User: The target is a polyphosphate polymerase domain-containing protein from Oscillospiraceae.

Target sequence: MQNLVVTRFEHKYLLTDAQAAELRGKLNAALAADSHNAGPSGSYLVRSLYFDTPDSRDYLDKVDGLFSRQKLRLRVYGGEGGRAKLECKQKQGDYQKKTSVWVTADQCDAFARGDFSSLLDTDDEDAHFLYALASRGYRPAGLVEYRRSAWLLGVRNTRVTLDFDVRGTDVLPTLYGPVVLRPLLDPGLVVLEVKFDRKLAPFVRRLLKGYQRTRLSCGKYENCRALNELL

Starting minibinder: MTLKEFLEKQKNGSPEAFIDFVMELIKENFANEEKLIDILEKNFPELFEDVMKEKGFKSDEEVLEYFVDEVGEAYLDLLD

Computed backbone of the complex, before any changes:
């Protein structure tokens, strides 16, 4: 980890649909809506293809609670054919660094086959870092899809999201084309995510009062992978 | 004068309009802290300087964080 300069917290909670609808009103009043919220339902589709090593190192590091861990993923917004982002999120305790580059659909298809070489076609140091990381045997390991509404506060890099209809698979996961997804959460549940640097703004904490009762310890990728391992 | 005292004085005049204006300004510029600092400093230069002196802050970022925290609390008080 080269740039661990700011602590960043990421808390996840379960809400009912009713709680999420109530909270959406409060968030719309007090925080800035992400521009992606502009659609008719106030939400946007997020689809993420997660990569892992053949021995599932990143998955196991997370569930074993290791101090240093990482995730590598491709993420598409607004459905098939949109711009994609290749990202690595590295964590060391409370410190994190996210490295990301925008990539084309053709690049995503190559990445899904384990060919990350196009990341070397630029002088971008972030692309080169992602190449070096991904070329050590990373392959598709899980696909997660959900609808997201997001709100932002620039101070302390604060982001609040509601994620609906969370679905996924680790059977033949592919970013584009048809894929069969299963629910990763019981019907009617919504994930509230709260991300911030150092300290959550007091008024945001006040907005969220009463919605932080059921905290989640695992992320969506881990939930996607855990279903098959438990079977 | 503290930012909290300033906001309380605005409540006696036309505090709802002032607080709503500041909240919209913050919301419109959330993605760029440097731009938000510039806009708030231009709109409230004396208050920005007073907070820095009173709290002993050394950076505009510290003032911005404090300002947003206090305005946000005042805004929620108006909604009650």
């Amino acid at each position: 980890m080269q740039n661990l300069v700011v602590t960043r917290f990421e808390h996840k909670y379960l809400l009912t649909d009713a709680q999420a609808a109530e909270l959406r009103g409060k968030l719309n009043a007090a925080l800035a809506a992400d521009s992606h919220n502009a659609g008719p339902s106030g939400s946007y589709l997020v689809r993420s293809l997660y990569f892992d090593t053949p021995d599932s190192r990143d998955y196991l590091d997370k569930v074993d609670g290791l101090f240093s861990r990482q995730k590598l993923r491709l993420r598409v917004y607004g459905g098939e054919g949109g711009r994609a982002k290749l990202e690595c999120k590295q964590k060391q305790g409370d410190y994190q660094k996210k490295t990301s580059v925008w990539v084309t659909a053709d690049q995503c298809d190559a990445f899904a086959r384990g060919d990350f070489s196009s990341l070397l076609d630029t002088d971008d140091e972030d692309a080169h870092f992602l190449y070096a990381l991904a070329s050590r045997g990373y392959r598709p390991a899980g696909l997660v899809e959900y609808r997201r509404s997001a709100w932002l506060l620039g101070v302390r890099n604060t982001r609040v999201t509601l994620d609906f209809d969370v679905r996924g698979t680790d059977v033949l996961p592919t970013l584009y084309g048809p894929v069969v997804l299963r629910p990763l959460l019981d019907p009617g549940l919504v994930v509230l995510e709260v991300k911030f640097d150092r300290k959550l703004a007091p008024f945001v904490r006040r907005l969220l009062k009463g919605y932080q009762r059921t905290r989640l310890s695992c992320g969506k990728y881990e939930n996607c992978r855990a279903l098959n391992e438990l079977l | 004068m503290t930012l909290k005292e300033f906001l309380e004085k605005q409540k006696n005049g036309s505090p709802e309009a002032f607080i709503d204006f500041v909240m919209e300004l913050i919301k419109e510029n959330f993605a760029n802290e440097e731009k938000l600092i510039d806009i708030l400093e231009k709109n409230f230069p004396e208050l920005f300087e007073d907070v820095m002196k009173e709290k002993g802050f050394k950076s505009d970022e510290e003032v911005l964080e404090y300002f947003v925290d206090e305005v946000g609390e005042a805004y929620l008080d108006l909604l009650d």

Expert: Every structure and binding outcome here is predicted from a modeled interface, not measured.

User: What does F30V/V68L do to the starting binder's binding strength?

Expert: Predicted binding strength decreases. In the starting binder, loop residue F30 rests against target A32 and L152 and shares a backbone hydrogen bond with G154. Binder V68, in helix 5, meets target L153, V155 and F203. The mutant cannot be placed reliably on the target, and this pair alone cannot show which mutation is responsible. The starting design remains the current lead.

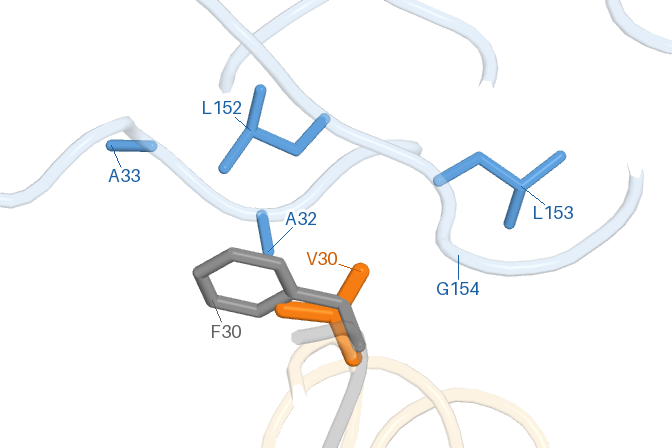
F30V near target A32, L152 and G154, with the old side chain gray, the new one orange and target residues blue. Only one of the repeated predictions is pictured each time, with dashes for its possible hydrogen bonds; the text counts only contacts that most of the models share.

User: Is D69Y enhancing, neutral or detrimental for affinity?

Expert: Strongly detrimental, by prediction. Binder D69, in helix 5, forms a salt bridge with target R156 and touches P202. Tyrosine removes the negative charge and adds a bulky ring. Either could explain the drop, though the mutant has no dependable modeled pose to check.

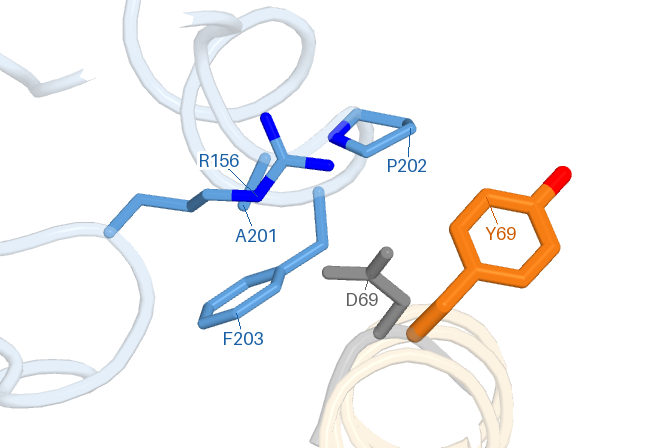
D69Y with target R156, A201, P202 and F203.

User: Does D80E make this a weaker binder?

Expert: Not weaker, just about equivalent in the prediction. Either acid at the binder's last position pairs with target R206, so the chain end seems to accommodate the extra methylene. The mutation is not kept.

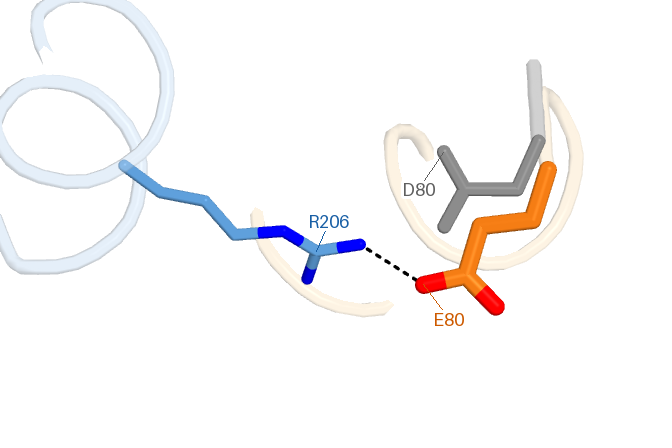
D80E beside target R206.

User: Would swapping the current lead for G72S/L76I improve it?

Expert: No, it is a large predicted setback. In binder helix 5, G72 only grazes target F203, while L76 nestles against target F203, R206 and L207 and hydrogen-bonds to R206 through its backbone. Serine may crowd the target's ring, or beta-branched isoleucine may fit poorly, but the mutant's placement is too uncertain to tell.

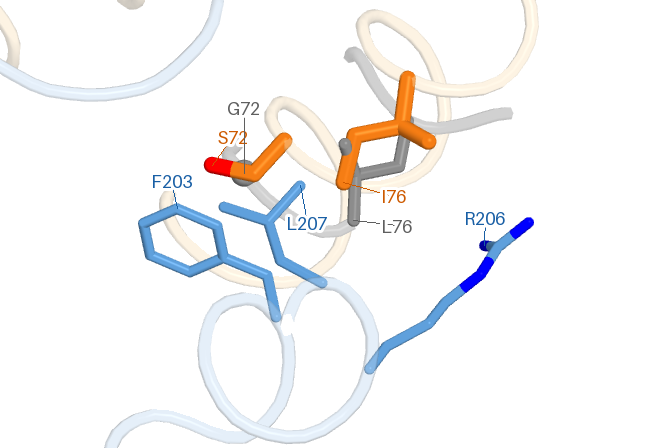
G72S/L76I with target F203, R206 and L207.

User: How does E73F affect binding strength?

Expert: Computed binding strength decreases. Binder E73, in helix 5, lies against target P202 and F203, hydrogen-bonds to the F203 backbone and forms a salt bridge with R206. Phenylalanine touches all three residues but makes neither polar bond, suggesting that packing alone cannot replace the carboxylate.

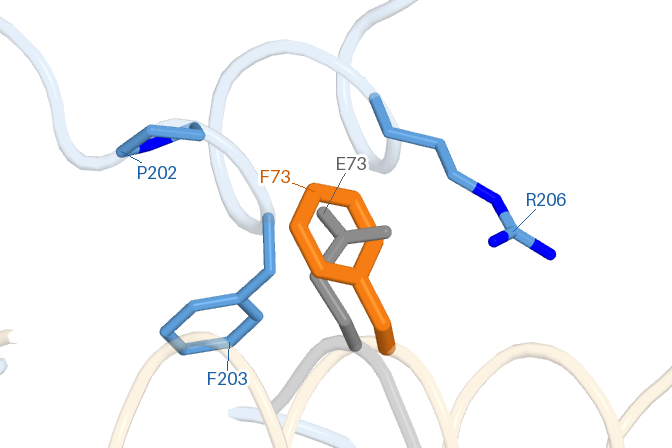
E73F with target P202, F203 and R206.

User: How would you classify V68L on its own?

Expert: Detrimental to predicted affinity. The binder's valine fits against target L153, V155 and F203, whereas the leucine mutant finds no convincing pose. Both side chains are hydrophobic, so length or shape is the likely problem. This mutation could also account for the decline with F30V/V68L.

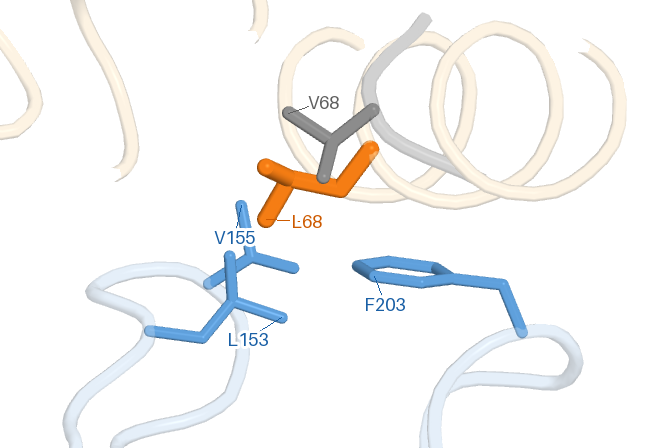
V68L laid onto the earlier design's pose, with target L153, V155 and F203.

User: Could you tell me whether E73K/L76F weakens binding?

Expert: Yes, it is expected to bind far more weakly. Lysine puts a positive charge where binder E73 pairs with target R206, and phenylalanine puts a rigid ring where binder L76 meets target F203, R206 and L207. Repulsion and crowding are both plausible, but there is no trustworthy pose to separate them.

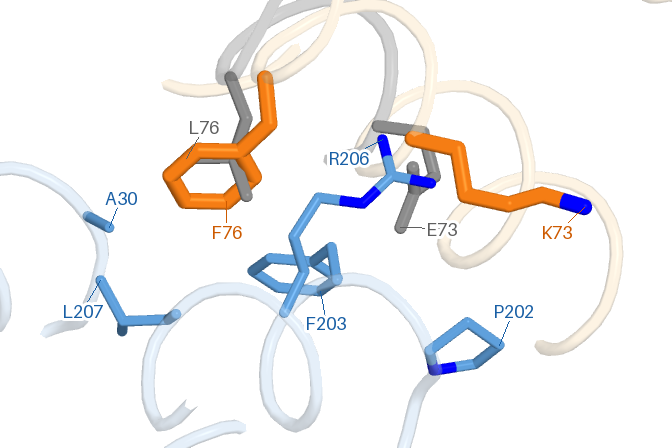
E73K/L76F with target A30, P202, F203, R206 and L207.

User: Would L76Y be an improvement on the current lead?

Expert: No, a predicted setback. The binder's leucine suits the largely nonpolar patch formed by target F203, L207 and the stem of R206. Tyrosine may be too large or too polar for it, although the mutant's contacts remain unresolved.

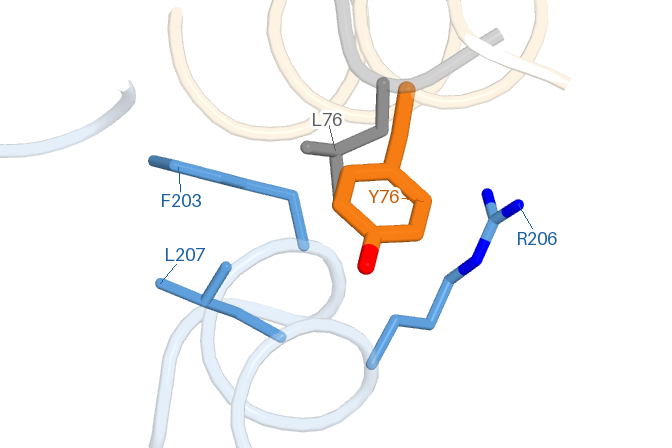
L76Y with target F203, R206 and L207.

User: What is the impact of A31D on binding strength?

Expert: Predicted binding strength increases, and this mutant becomes the current lead. Neither alanine nor aspartate at this binder loop position keeps a steady contact with the target. Elsewhere, binder V68 loses touch with target F203. The contacts do not explain the gain.

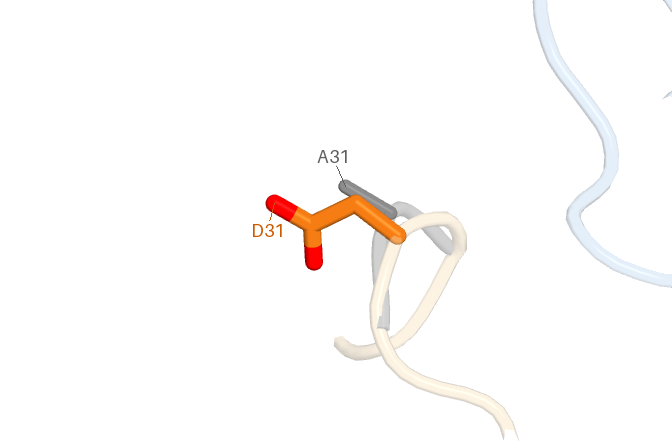
A31D, with no target residue close enough to be drawn.

User: With A31D carried forward, is F30E/V68L enhancing, neutral or detrimental?

Expert: Strongly detrimental in the model, with no reliable bound arrangement. Glutamate brings a charge to where binder F30 covers nonpolar target A32 and L152. Leucine replaces binder V68 beside target V155, a mutation already unfavorable in the starting design. Burying a charge may add to that cost, but its share is not isolated.

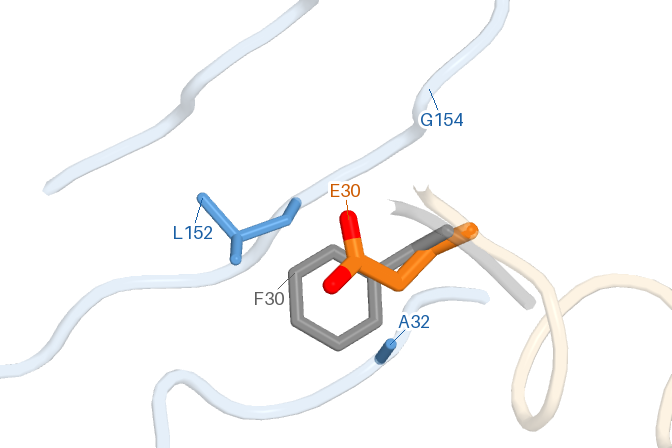
F30E with target A32, L152 and G154.

User: Is the F30G mutant a weaker binder?

Expert: Not weaker; predicted binding is about the same, so the current lead stays. Glycine gives up the ring's packing against target A32 and L152 but keeps the backbone hydrogen bond to G154. Binder K27 and Y75 also lose packing against target A32 and A29, respectively. The backbone bond may matter more here than the ring.

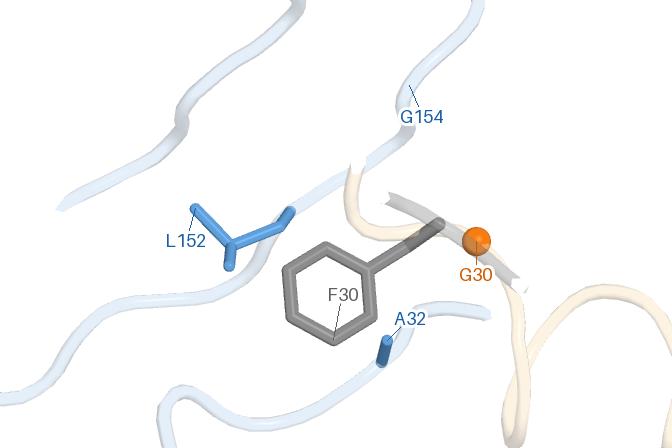
F30G with target A32, L152 and G154.

User: Would replacing the current lead with E73F/L76I help?

Expert: No, the prediction is a large setback. Binder I76 retains leucine's target neighbors, F203, R206 and L207. Binder F73 lies against target P202, F203 and R206 but loses glutamate's hydrogen bonds and its salt bridge to R206. Binder D80 loses its bridge to that arginine too, while V68 regains target F203. The lost charge pairing is a likely cost, though isoleucine may contribute.

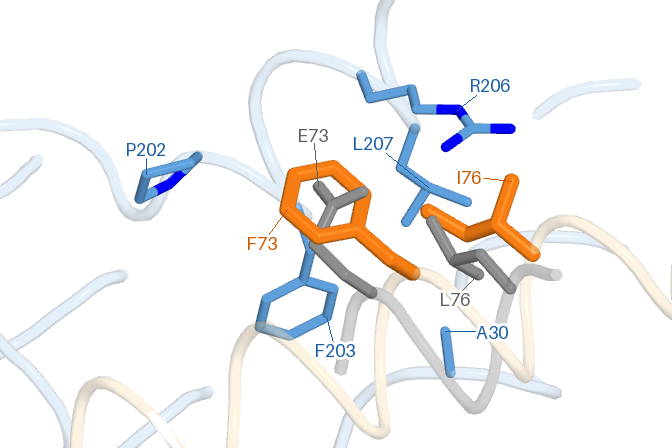
E73F/L76I with target A30, P202, F203, R206 and L207.

User: What happens to binding strength with L64E/Y75H?

Expert: It is predicted to fall sharply. In binder helix 5, L64 leans on target V155, while Y75 covers target A29 and A30 and hydrogen-bonds to the A29 backbone. Glutamate is a poor partner for valine, and histidine has less reach than tyrosine. Either might matter, but the mutant cannot be positioned with confidence.

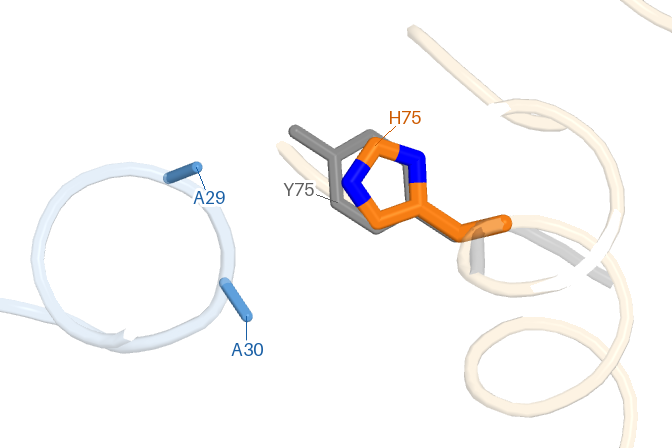
Y75H with target A29 and A30.

User: How do you classify the effect of E65I/L76A on affinity?

Expert: Detrimental, as modeled. Binder E65, in helix 5, forms salt bridges with target R156 and R198, whereas isoleucine keeps only the contact with V155. Binder A76 still touches target R206 but no longer reaches F203 or L207. Some packing shifts elsewhere too. Lost charge pairing and lost hydrophobic contact could both contribute.

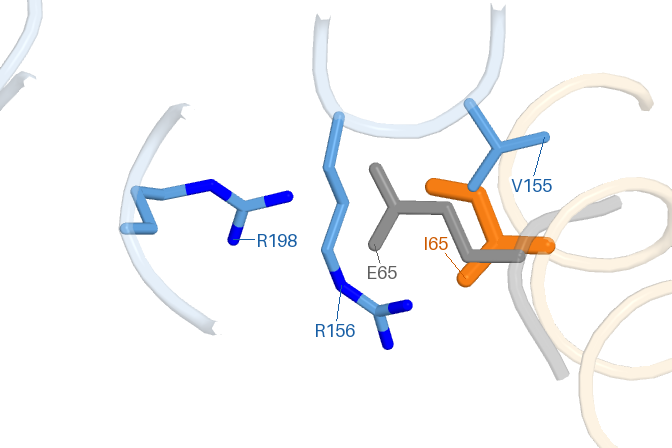
E65I with target V155, R156 and R198.

User: Does E33D/Y75W weaken the binder?

Expert: No, predicted binding is roughly equivalent, and neither mutation is kept. In binder helix 3, E33 rests on target G154, which the shorter aspartate hardly reaches. Binder W75 still covers target A29 and A30, without tyrosine's hydrogen bond. Binder L64 loses target V155, while binder E73 gains packing against target P202 and R206, perhaps offsetting the losses.

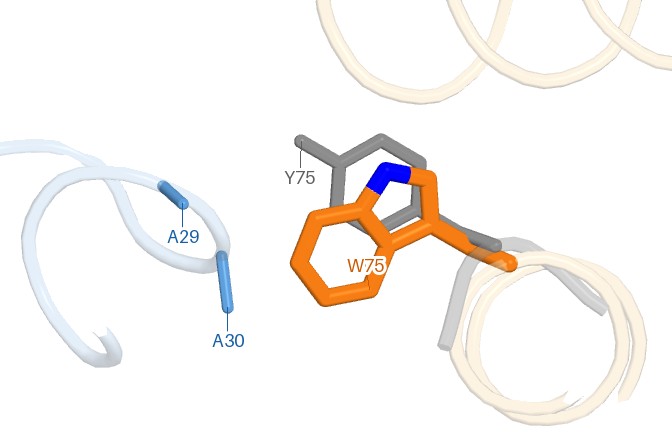
Y75W with target A29 and A30.

User: Would switching to F30W/E73P improve on the current lead?

Expert: No, a computed setback. Binder W30 still meets target A32 and L152 but loses the backbone bond to G154. Binder P73 keeps packing against target F203 and a backbone bond to R206, but loses the F203 hydrogen bond and the R206 salt bridge. Proline may also strain the helix. Binder D80 loses its bridge as well, and new packing elsewhere against target F203 and A29 apparently cannot compensate. Neither mutation can be singled out.

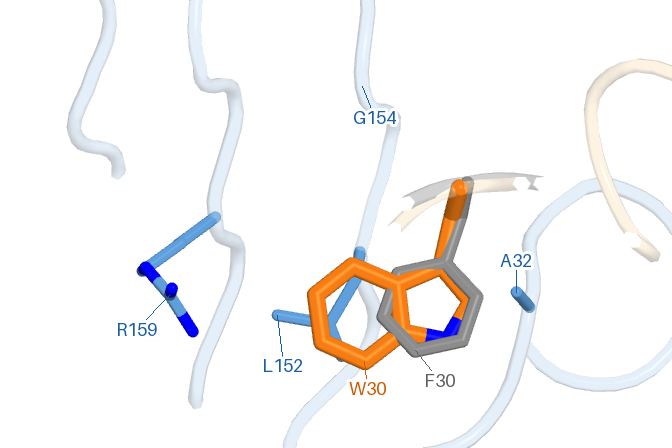
F30W with target A32, L152, G154 and R159.

User: How does E65K change binding strength?

Expert: Predicted binding strength drops greatly. The binder's lysine still touches target V155, but the salt bridges to R156 and R198 disappear. Elsewhere, binder V68 gains target F203 and binder K27 loses target A32. Replacing an acid with a positive charge beside two arginines probably turns attraction into repulsion.

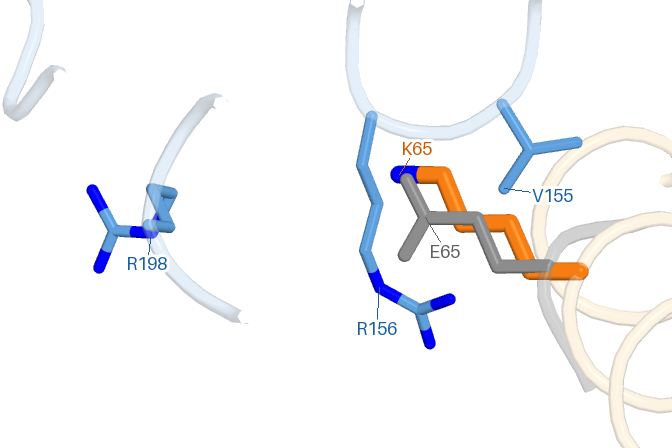
E65K with target V155, R156 and R198.

User: Is E33T/E41K enhancing, neutral or detrimental?

Expert: Enhancing, by prediction, so it becomes the current lead. Both positions lie in binder helix 3. T33 rests against target G154 as glutamate does, and neither residue at position 41 makes a lasting target contact. The pair makes the binder less negative, but the contacts neither explain the gain nor show which mutation provides it.

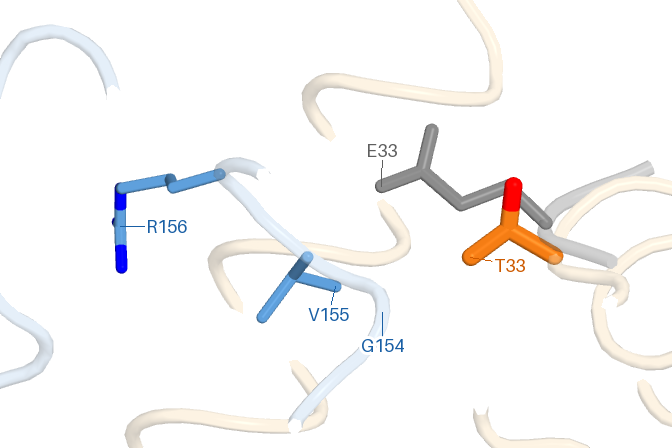
E33T with target G154, V155 and R156.

User: Which design is best overall, and what does this target want from a binder?

Expert: The best is A31D/E33T/E41K, with a confidently modeled interface and far better predicted binding than the start.

Its sequence: MTLKEFLEKQKNGSPEAFIDFVMELIKENFDNTEKLIDILKKNFPELFEDVMKEKGFKSDEEVLEYFVDEVGEAYLDLLD

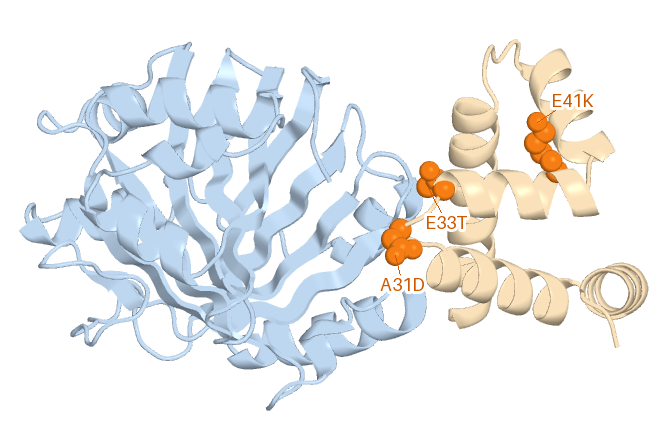
The final complex, with the target pale blue, the binder pale orange and side chains that differ from the start as orange spheres.

The predictions favor acidic side chains facing the target's arginines. Binder E65 pairs with target R156 and R198, binder D69 with target R156, and binder E73, D77 and D80 with target R206. Lysine at 65 and aromatic rings at 69 or 73 are disfavored, while either acid serves at 80.

Alongside those charges, they favor closely fitting aliphatic residues: binder V68 against target L153 and V155, and binder L76 against target F203 and L207. Leucine at 68 and tyrosine at 76 are best avoided. Binder L64 and Y75 add packing, and making both more polar together fares badly.

Binder K27, F30 and Y75 hydrogen-bond to the target backbone, although K27 is never varied and the ring at 30 appears dispensable. The predicted gains come from the edge of the interface or beyond it, with the central acidic and hydrophobic residues left in place.